# Tuning an antibody interface against a PqqD family protein

The target is a PqqD family protein from Bacillota: MKLKKDLVLRKIAGENIVVPIGKLSQISPMMQITDSTAWLWEQMKDEDFTEDSLVQKVMQHFSGVTQEQAQKDIHDFLDLLDKNYMLENGRPEPKVGVAKIKLTKEQAKMIEKGKK

The starting antibody Fv, with each chain numbered sequentially: VH: EVQLLESGGGLVQPGGSLRLSCAASGFTLDDYRMSWVRQAPGKGLEWVSSISAGGGVKYYADSVKGRFTISRDNSKNTLYLQMNSLRAEDTAVYYCARFVWGIGKNHGYKEVWGQGTTVTVSS VL: QAVLTQPASLSASPGASASLTCTLRSGINVGQYSIYWYQQKPGSPPQYLLRYLSDSDKQQGSGVPSRFSGSKDASANAGILLISGLQSEDEADYYCMIYHSSSWVFGGGTKLTVL

Modelled complex:
Amino acid sequence: MKLKKDLVLRKIAGENIVVPIGKLSQISPMMQITDSTAWLWEQMKDEDFTEDSLVQKVMQHFSGVTQEQAQKDIHDFLDLLDKNYMLENGRPEPKVGVAKIKLTKEQAKMIEKGKK
Amino acid sequence: EVQLLESGGGLVQPGGSLRLSCAASGFTLDDYRMSWVRQAPGKGLEWVSSISAGGGVKYYADSVKGRFTISRDNSKNTLYLQMNSLRAEDTAVYYCARFVWGIGKNHGYKEVWGQGTTVTVSS
Amino acid sequence: QAVLTQPASLSASPGASASLTCTLRSGINVGQYSIYWYQQKPGSPPQYLLRYLSDSDKQQGSGVPSRFSGSKDASANAGILLISGLQSEDEADYYCMIYHSSSWVFGGGTKLTVL
């Protein structure tokens, strides 16, 4: 598994925020994460990973975390990322359809008048 | 009532294909990682495959990698297992299951198993 | 080497207790995993019995009698299913399971005979 490249982690006003950029910004939301999850994000960035490899990194870095708890936390985080289209070769991206709005003559006139 | 119902089993020759279906009722699949488990005649339970709630993350037992494909259609509330290049050792009752590990840390969720569908791979 | 090892069979008398073991492979610490237990009777799908991580983190399956309980033997690296007050309907196959390596892993099962 790998994170999509069009995701950047920013710290804004003391909060960690994952920001989708480019075309991904049309389908993925901004996502606020904790400091510990931000640390995990840096382990996942630009690198192939597995559920097991991430569990091992969490177990090695944090004290007082059981294998069961790390597995549940990584499981939940990966499912969240997949639901939000944030994994390479994960959940298929939805087709972003730009619906052409066919304006009537009356609607076109109202829009022109509103620009004044 | 929460239920899972498998279908699509049958008799097939080695090298053949079958597609199993698992219809969910009483709950929506959207929130749950789903699994297939099989049991050969007179043998124990063997996990076969799991799929994430979003459908993008898939896991397979080594014995089926490259031959089986798990998928889901959340609009039909249905889980699938496409089985290709079938072998005699794939002969089993196939169950679909929702294990207690669900999205959203839903404590107290009842684990759900289907009744199973029988696949027989024989010349 | 199997991840989970269960004895193939066990016999016990009605009214006695049976202790079913699920031993984890060397290098996998039983204290770190929830052990899931299942009962299966002939011709039926498996039925979830319970999950045991610790005395403060465990779950009984819906409708499962309290005479079924889970525990662990850390020195043997094993999960334990205890069935007290054995009844004839407890004669069944019993499986343990853990979530390990992104997979659900079953033990080989124990056939419990109630004599």

All structures and changes in binding described here are computed predictions, not measurements.

## CDR-H2 and the light-chain loops

The first mutant pairs H:G55A with L:L53F (H: and L: mark the antibody's heavy and light chains, and target residues have no prefix). H:Gly55 only grazes Asp82, while L:Leu53 rests against Glu68.

The pair is predicted to impair binding severely, and no reliable bound arrangement emerges. The CDR-H2 turn may need glycine's flexibility, or phenylalanine may fit poorly beside Glu68.

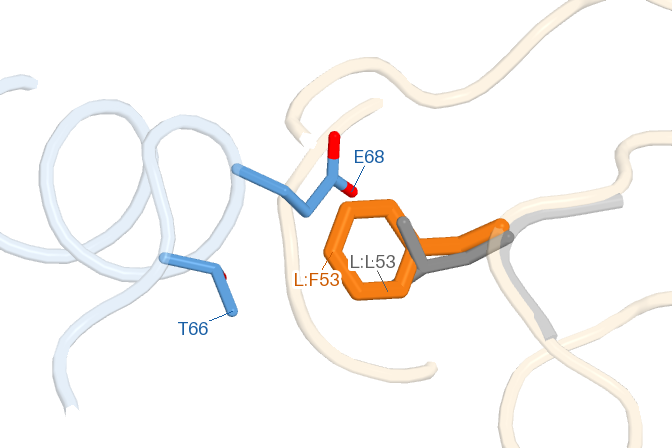
L:L53F overlaid on the earlier pose near Thr66 and Glu68, with the old side chain gray, the new one orange and target residues blue. These views use one predicted model apiece and draw its polar contacts as dashes; only those that persist from model to model count as bonds in the text.

Back on the starting design, H:G56T is combined with L:Y33N. The backbone of H:Gly56 hydrogen-bonds to Asp82, and L:Tyr33 lies against Gln67.

This mutant comes out far behind in the prediction and cannot be placed on the target with confidence. Branched threonine could distort the backbone that reaches Asp82, and asparagine offers Gln67 less surface than an aromatic ring does.

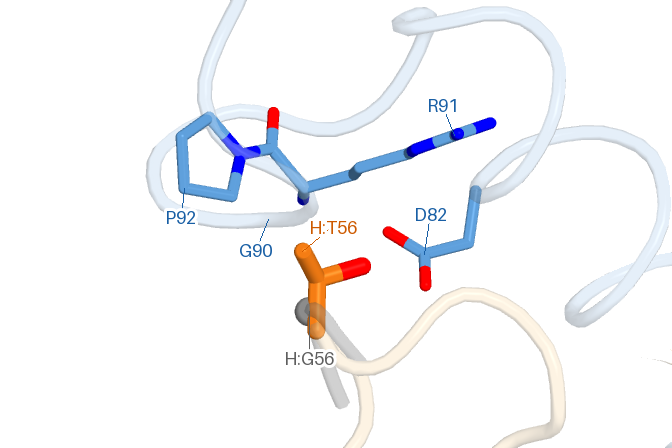
H:G56T overlaid on the earlier pose, with Asp82, Gly90, Arg91 and Pro92.

Next come H:G54W and L:Y33Q. H:Gly54 sits just within reach of Asp82, Lys83 and Arg91, and L:Tyr33 is again the ring against Gln67.

The result is expected to be a much weaker binder, with no dependable model of the complex. Tryptophan may be too bulky for the turn, though the lost tyrosine could equally be responsible.

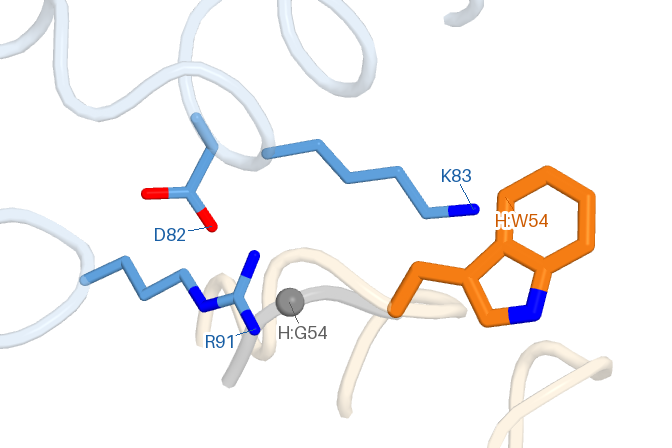
H:G54W overlaid on the earlier pose, with Asp82, Lys83 and Arg91.

Another mutant joins H:Y59R to L:Y33N, replacing the tyrosine that hydrogen-bonds to Glu51 and the one that touches Gln67.

Together they are predicted to be strongly deleterious, and the binding geometry becomes uncertain. Arginine might seem a natural partner for glutamate, but its own effect cannot be separated here. All three mutants lacking L:Tyr33 fare badly, which suggests that the ring matters, although each also alters CDR-H2.

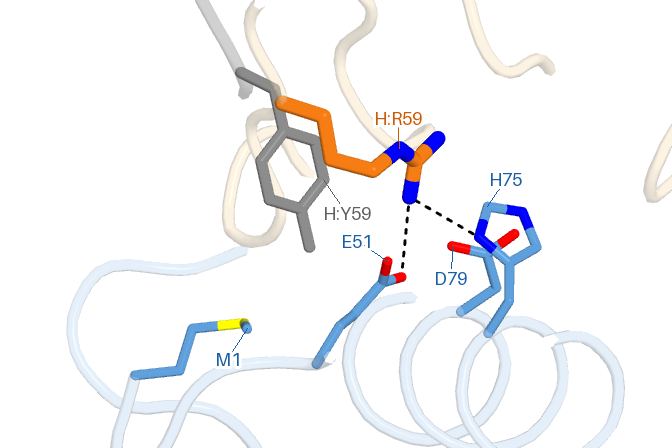
H:Y59R with the target's Met1, Glu51, His75 and Asp79.

H:V57I, made alone on the starting design, adds one carbon to a side chain that contacts Met1 and Asp82.

The substitution is predicted to improve binding and gives the best design so far. Isoleucine keeps both contacts and also reaches Leu78 and Leu87. Fuller coverage of this hydrophobic patch probably outweighs the loss of a backbone hydrogen bond from L:Ser102 to Asp52.

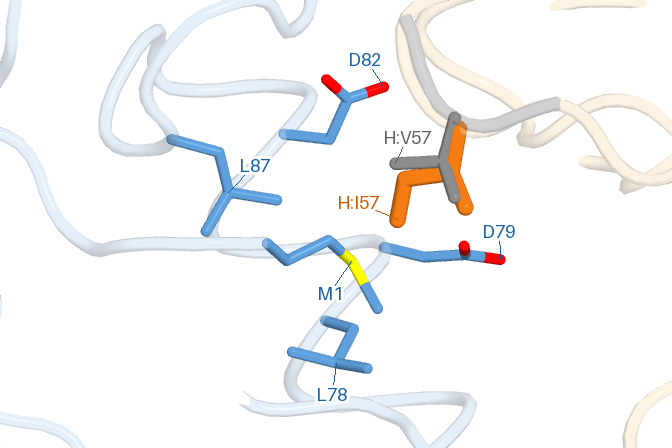
H:V57I among Met1, Leu78, Asp79, Asp82 and Leu87.

## Along the helix from Glu68 to Lys83

With H:Ile57 in place, the next mutant adds H:D30E and H:G54D. H:Asp30 hydrogen-bonds to Lys83 through its backbone, and H:Gly54 lightly brushes Asp82, Lys83 and Arg91.

Predicted binding is sharply impaired, with no trustworthy placement of the antibody, so neither substitution is kept. Despite the two basic residues nearby, an aspartate at H:54 may be repelled by Asp82. The longer side chain at H:30 could also contribute.

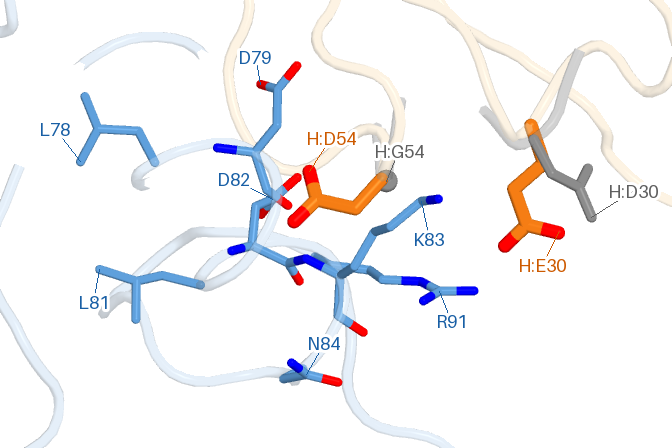
H:G54D and H:D30E overlaid on the earlier pose, near Asp79, Asp82, Lys83 and Arg91.

H:W101L and L:H100Y change both CDR3 loops. H:Trp101 lies across Glu68, Gln71, Lys72 and His75, whereas L:His100 hardly reaches Gln71.

This pair comes out ahead in the prediction, and both substitutions carry forward. Leucine retains the contacts with Gln71, Lys72 and His75, and the new tyrosine stays at the margin. Nearby, L:Tyr99 gains a hydrogen bond to Glu51, and L:Ser102 settles against that same residue. A smaller side chain on the helix may let CDR-L3 seat better, but neither substitution can be credited alone.

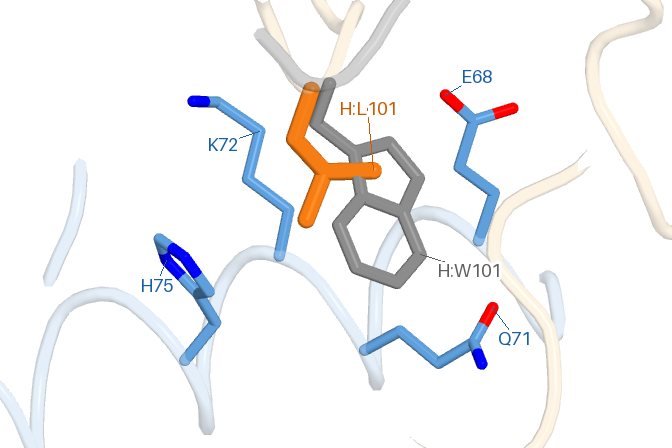
H:W101L with Glu68, Gln71, Lys72 and His75.

H:A53L enlarges a residue that makes only glancing contact with Asp79.

It is predicted to be neutral, and alanine stays. The leucine does lean on Asp79, and L:Tyr99 picks up a contact with His75. Laying a hydrocarbon against a charged residue probably earns little, so extra contact need not mean a better design.

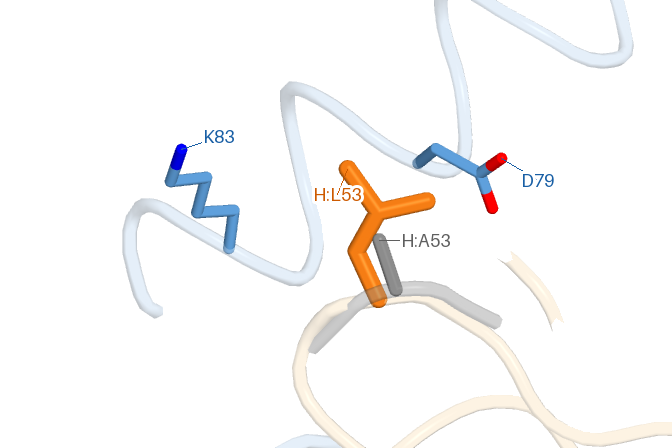
H:A53L beside Asp79 and Lys83.

The next mutant combines H:G54A with L:S34G. H:Gly54 skims Asp82, Lys83 and Arg91, while L:Ser34 hydrogen-bonds to Glu68 through both backbone and side chain.

It is expected to be a stronger binder and becomes the best design so far. The new methyl group nestles against all three of its neighbors, while L:Gly34 gives up both hydrogen bonds. Elsewhere, H:Leu101 reaches Glu68, L:Gln32 gains a backbone-to-backbone hydrogen bond with Gln67, and H:Gly55 loses its backbone bond to Asp82. The benefit could come from the added packing or from glycine letting CDR-L1 settle differently, and this mutant alone cannot distinguish the two.

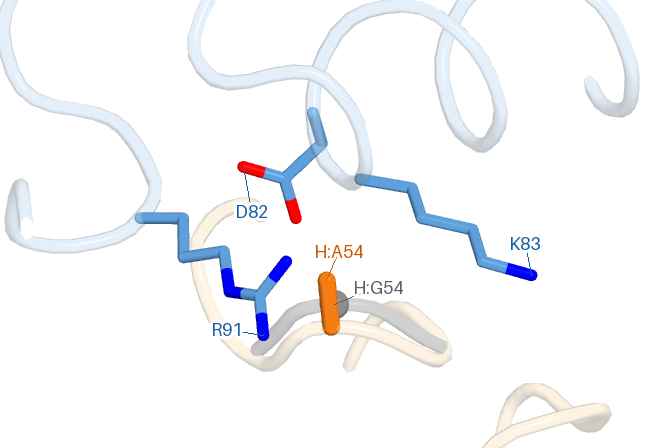
H:G54A with Asp82, Lys83 and Arg91.

## CDR-H2 between Glu51 and Asp82

H:G55K and H:Y59N are then tried together. H:Gly55 is in faint contact with Asp82, and H:Tyr59 both rests on Glu51 and hydrogen-bonds to it.

The mutant falls far behind in the prediction, leaving no credible complex to inspect. Asparagine is probably too short to replace tyrosine at Glu51, and lysine may strain the glycine-rich turn despite its favorable charge.

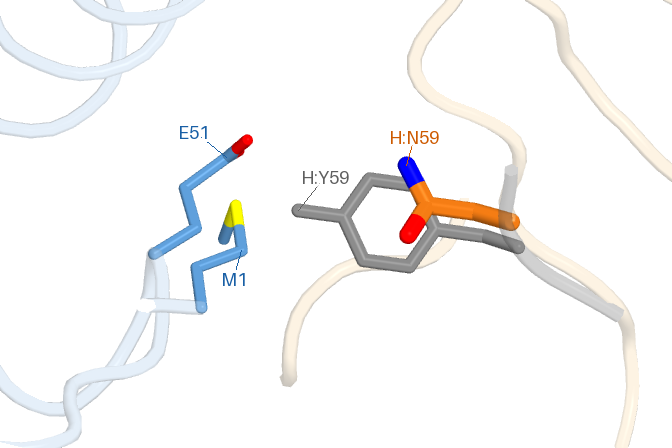
H:Y59N overlaid on the earlier pose, with Met1 and Glu51.

H:I57F and L:Y100F introduce two phenylalanines. H:Ile57 covers Met1, Leu78, Asp82 and Leu87, while L:Tyr100 only grazes Gln71.

Predicted binding is essentially unchanged, and the pair is not kept. Each ring touches the same residues as its predecessor, and H:Ala53 gains a backbone hydrogen bond to Asp79. Isoleucine may already collect most of what the hydrophobic patch offers.

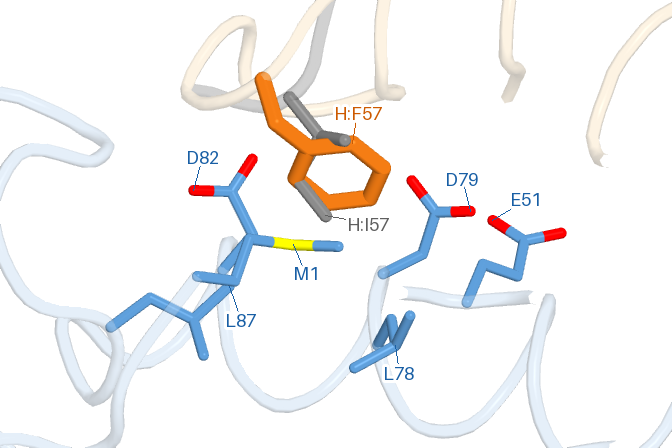
H:I57F among Met1, Leu78, Asp82 and Leu87.

H:S52K and H:G55N both alter residues facing Asp82. H:Ser52 hydrogen-bonds to it, and H:Gly55 sits at its edge.

The combination is predicted to be highly deleterious, and no convincing bound structure is found. Lysine may not fit where a small hydroxyl serves. Every mutant replacing H:Gly55 has also fared badly, though always with a second substitution that could be to blame.

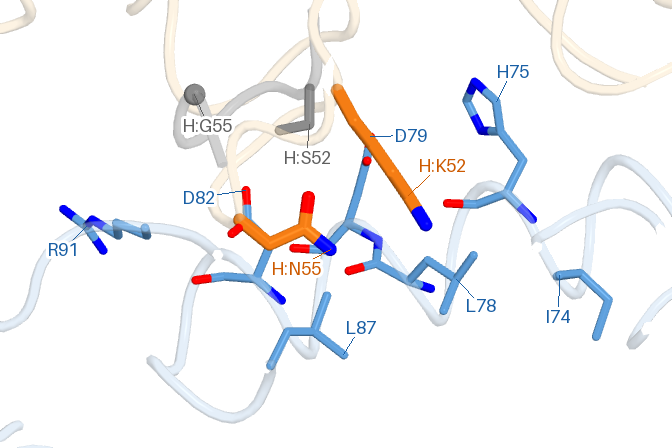
H:S52K and H:G55N overlaid on the earlier pose, near His75, Leu78, Asp79, Asp82 and Arg91.

H:A54G restores the original glycine, removing the methyl group that touches Asp82, Lys83 and Arg91.

The mutant comes out about level in the prediction, so alanine is retained. Glycine loosens those contacts, and H:Arg33 loses its packing against Asp79 and its bond to the His75 backbone. In apparent compensation, backbone hydrogen bonds return from H:Asp30 to Lys83 and from H:Gly55 to Asp82. Since alanine is dispensable here, L:S34G probably supplied much of the earlier gain, even though it removed hydrogen bonds.

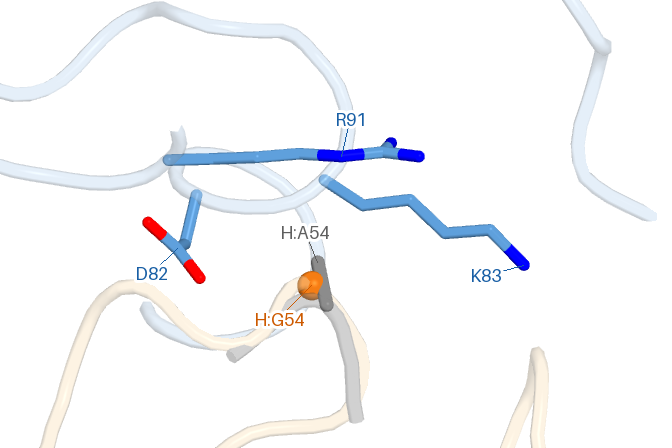
H:A54G with Asp82, Lys83 and Arg91.

## CDR-L3 and Asp52

L:S101E replaces a serine that hydrogen-bonds to Asp52.

The substitution is predicted to be neutral and is not carried forward. Glutamate trades that bond for a negative charge close to Asp52, which would ordinarily be unfavorable. The contacts do not explain why it is tolerated.

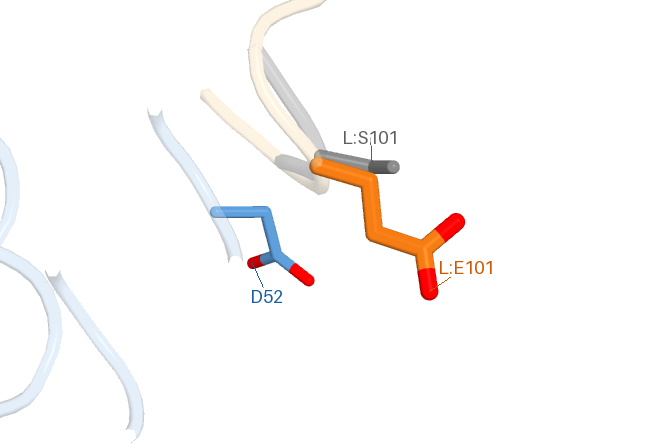
L:S101E beside Asp52.

## The whole interface

The best design overall carries H:G54A, H:V57I, H:W101L, L:S34G and L:H100Y. It is expected to be a much stronger binder than the starting antibody, and its interface is modelled with confidence.

Its sequence is: VH: EVQLLESGGGLVQPGGSLRLSCAASGFTLDDYRMSWVRQAPGKGLEWVSSISAAGGIKYYADSVKGRFTISRDNSKNTLYLQMNSLRAEDTAVYYCARFVLGIGKNHGYKEVWGQGTTVTVSS VL: QAVLTQPASLSASPGASASLTCTLRSGINVGQYGIYWYQQKPGSPPQYLLRYLSDSDKQQGSGVPSRFSGSKDASANAGILLISGLQSEDEADYYCMIYYSSSWVFGGGTKLTVL

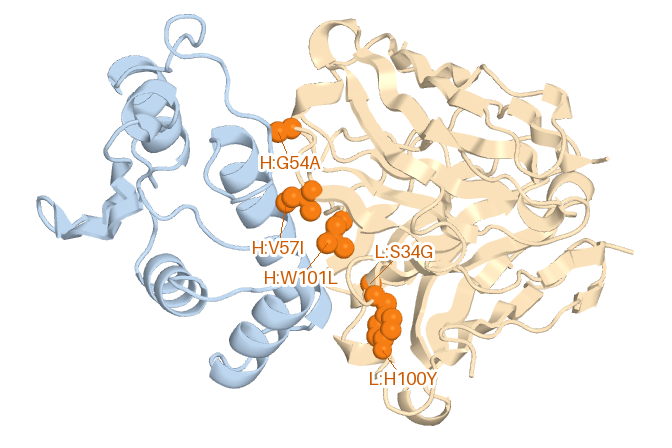
The final complex, with the target pale blue, the antibody pale orange and side chains that differ from the start as orange spheres.

The predictions favor hydrophobic packing set within a polar network. H:57 benefits from a side chain that reaches Leu78 and Leu87, and isoleucine appears sufficient. At H:101, leucine is enough to cover the helix from Glu68 to His75. Small residues suit the loops, with glycine favored at L:34 and either glycine or alanine at H:54.

In the modelled polar network, H:Arg33 forms salt bridges with Glu51 and Asp79, L:Arg51 and L:Tyr36 engage Glu68, L:Gln32 bonds to the backbone of Gln67 and Glu68, and L:Tyr99 and L:Ser102 meet Glu51 and Asp52. None of these antibody residues was varied, so their importance rests on the structure alone.

The predictions also favor keeping the small H:Ser52, H:Gly55 and H:Gly56 around Asp82, and the tyrosines at H:59 and L:33, although that evidence comes from paired substitutions. They offer no reward for extra bulk at H:53, and they argue against crowding large or charged side chains into the turn facing Asp82.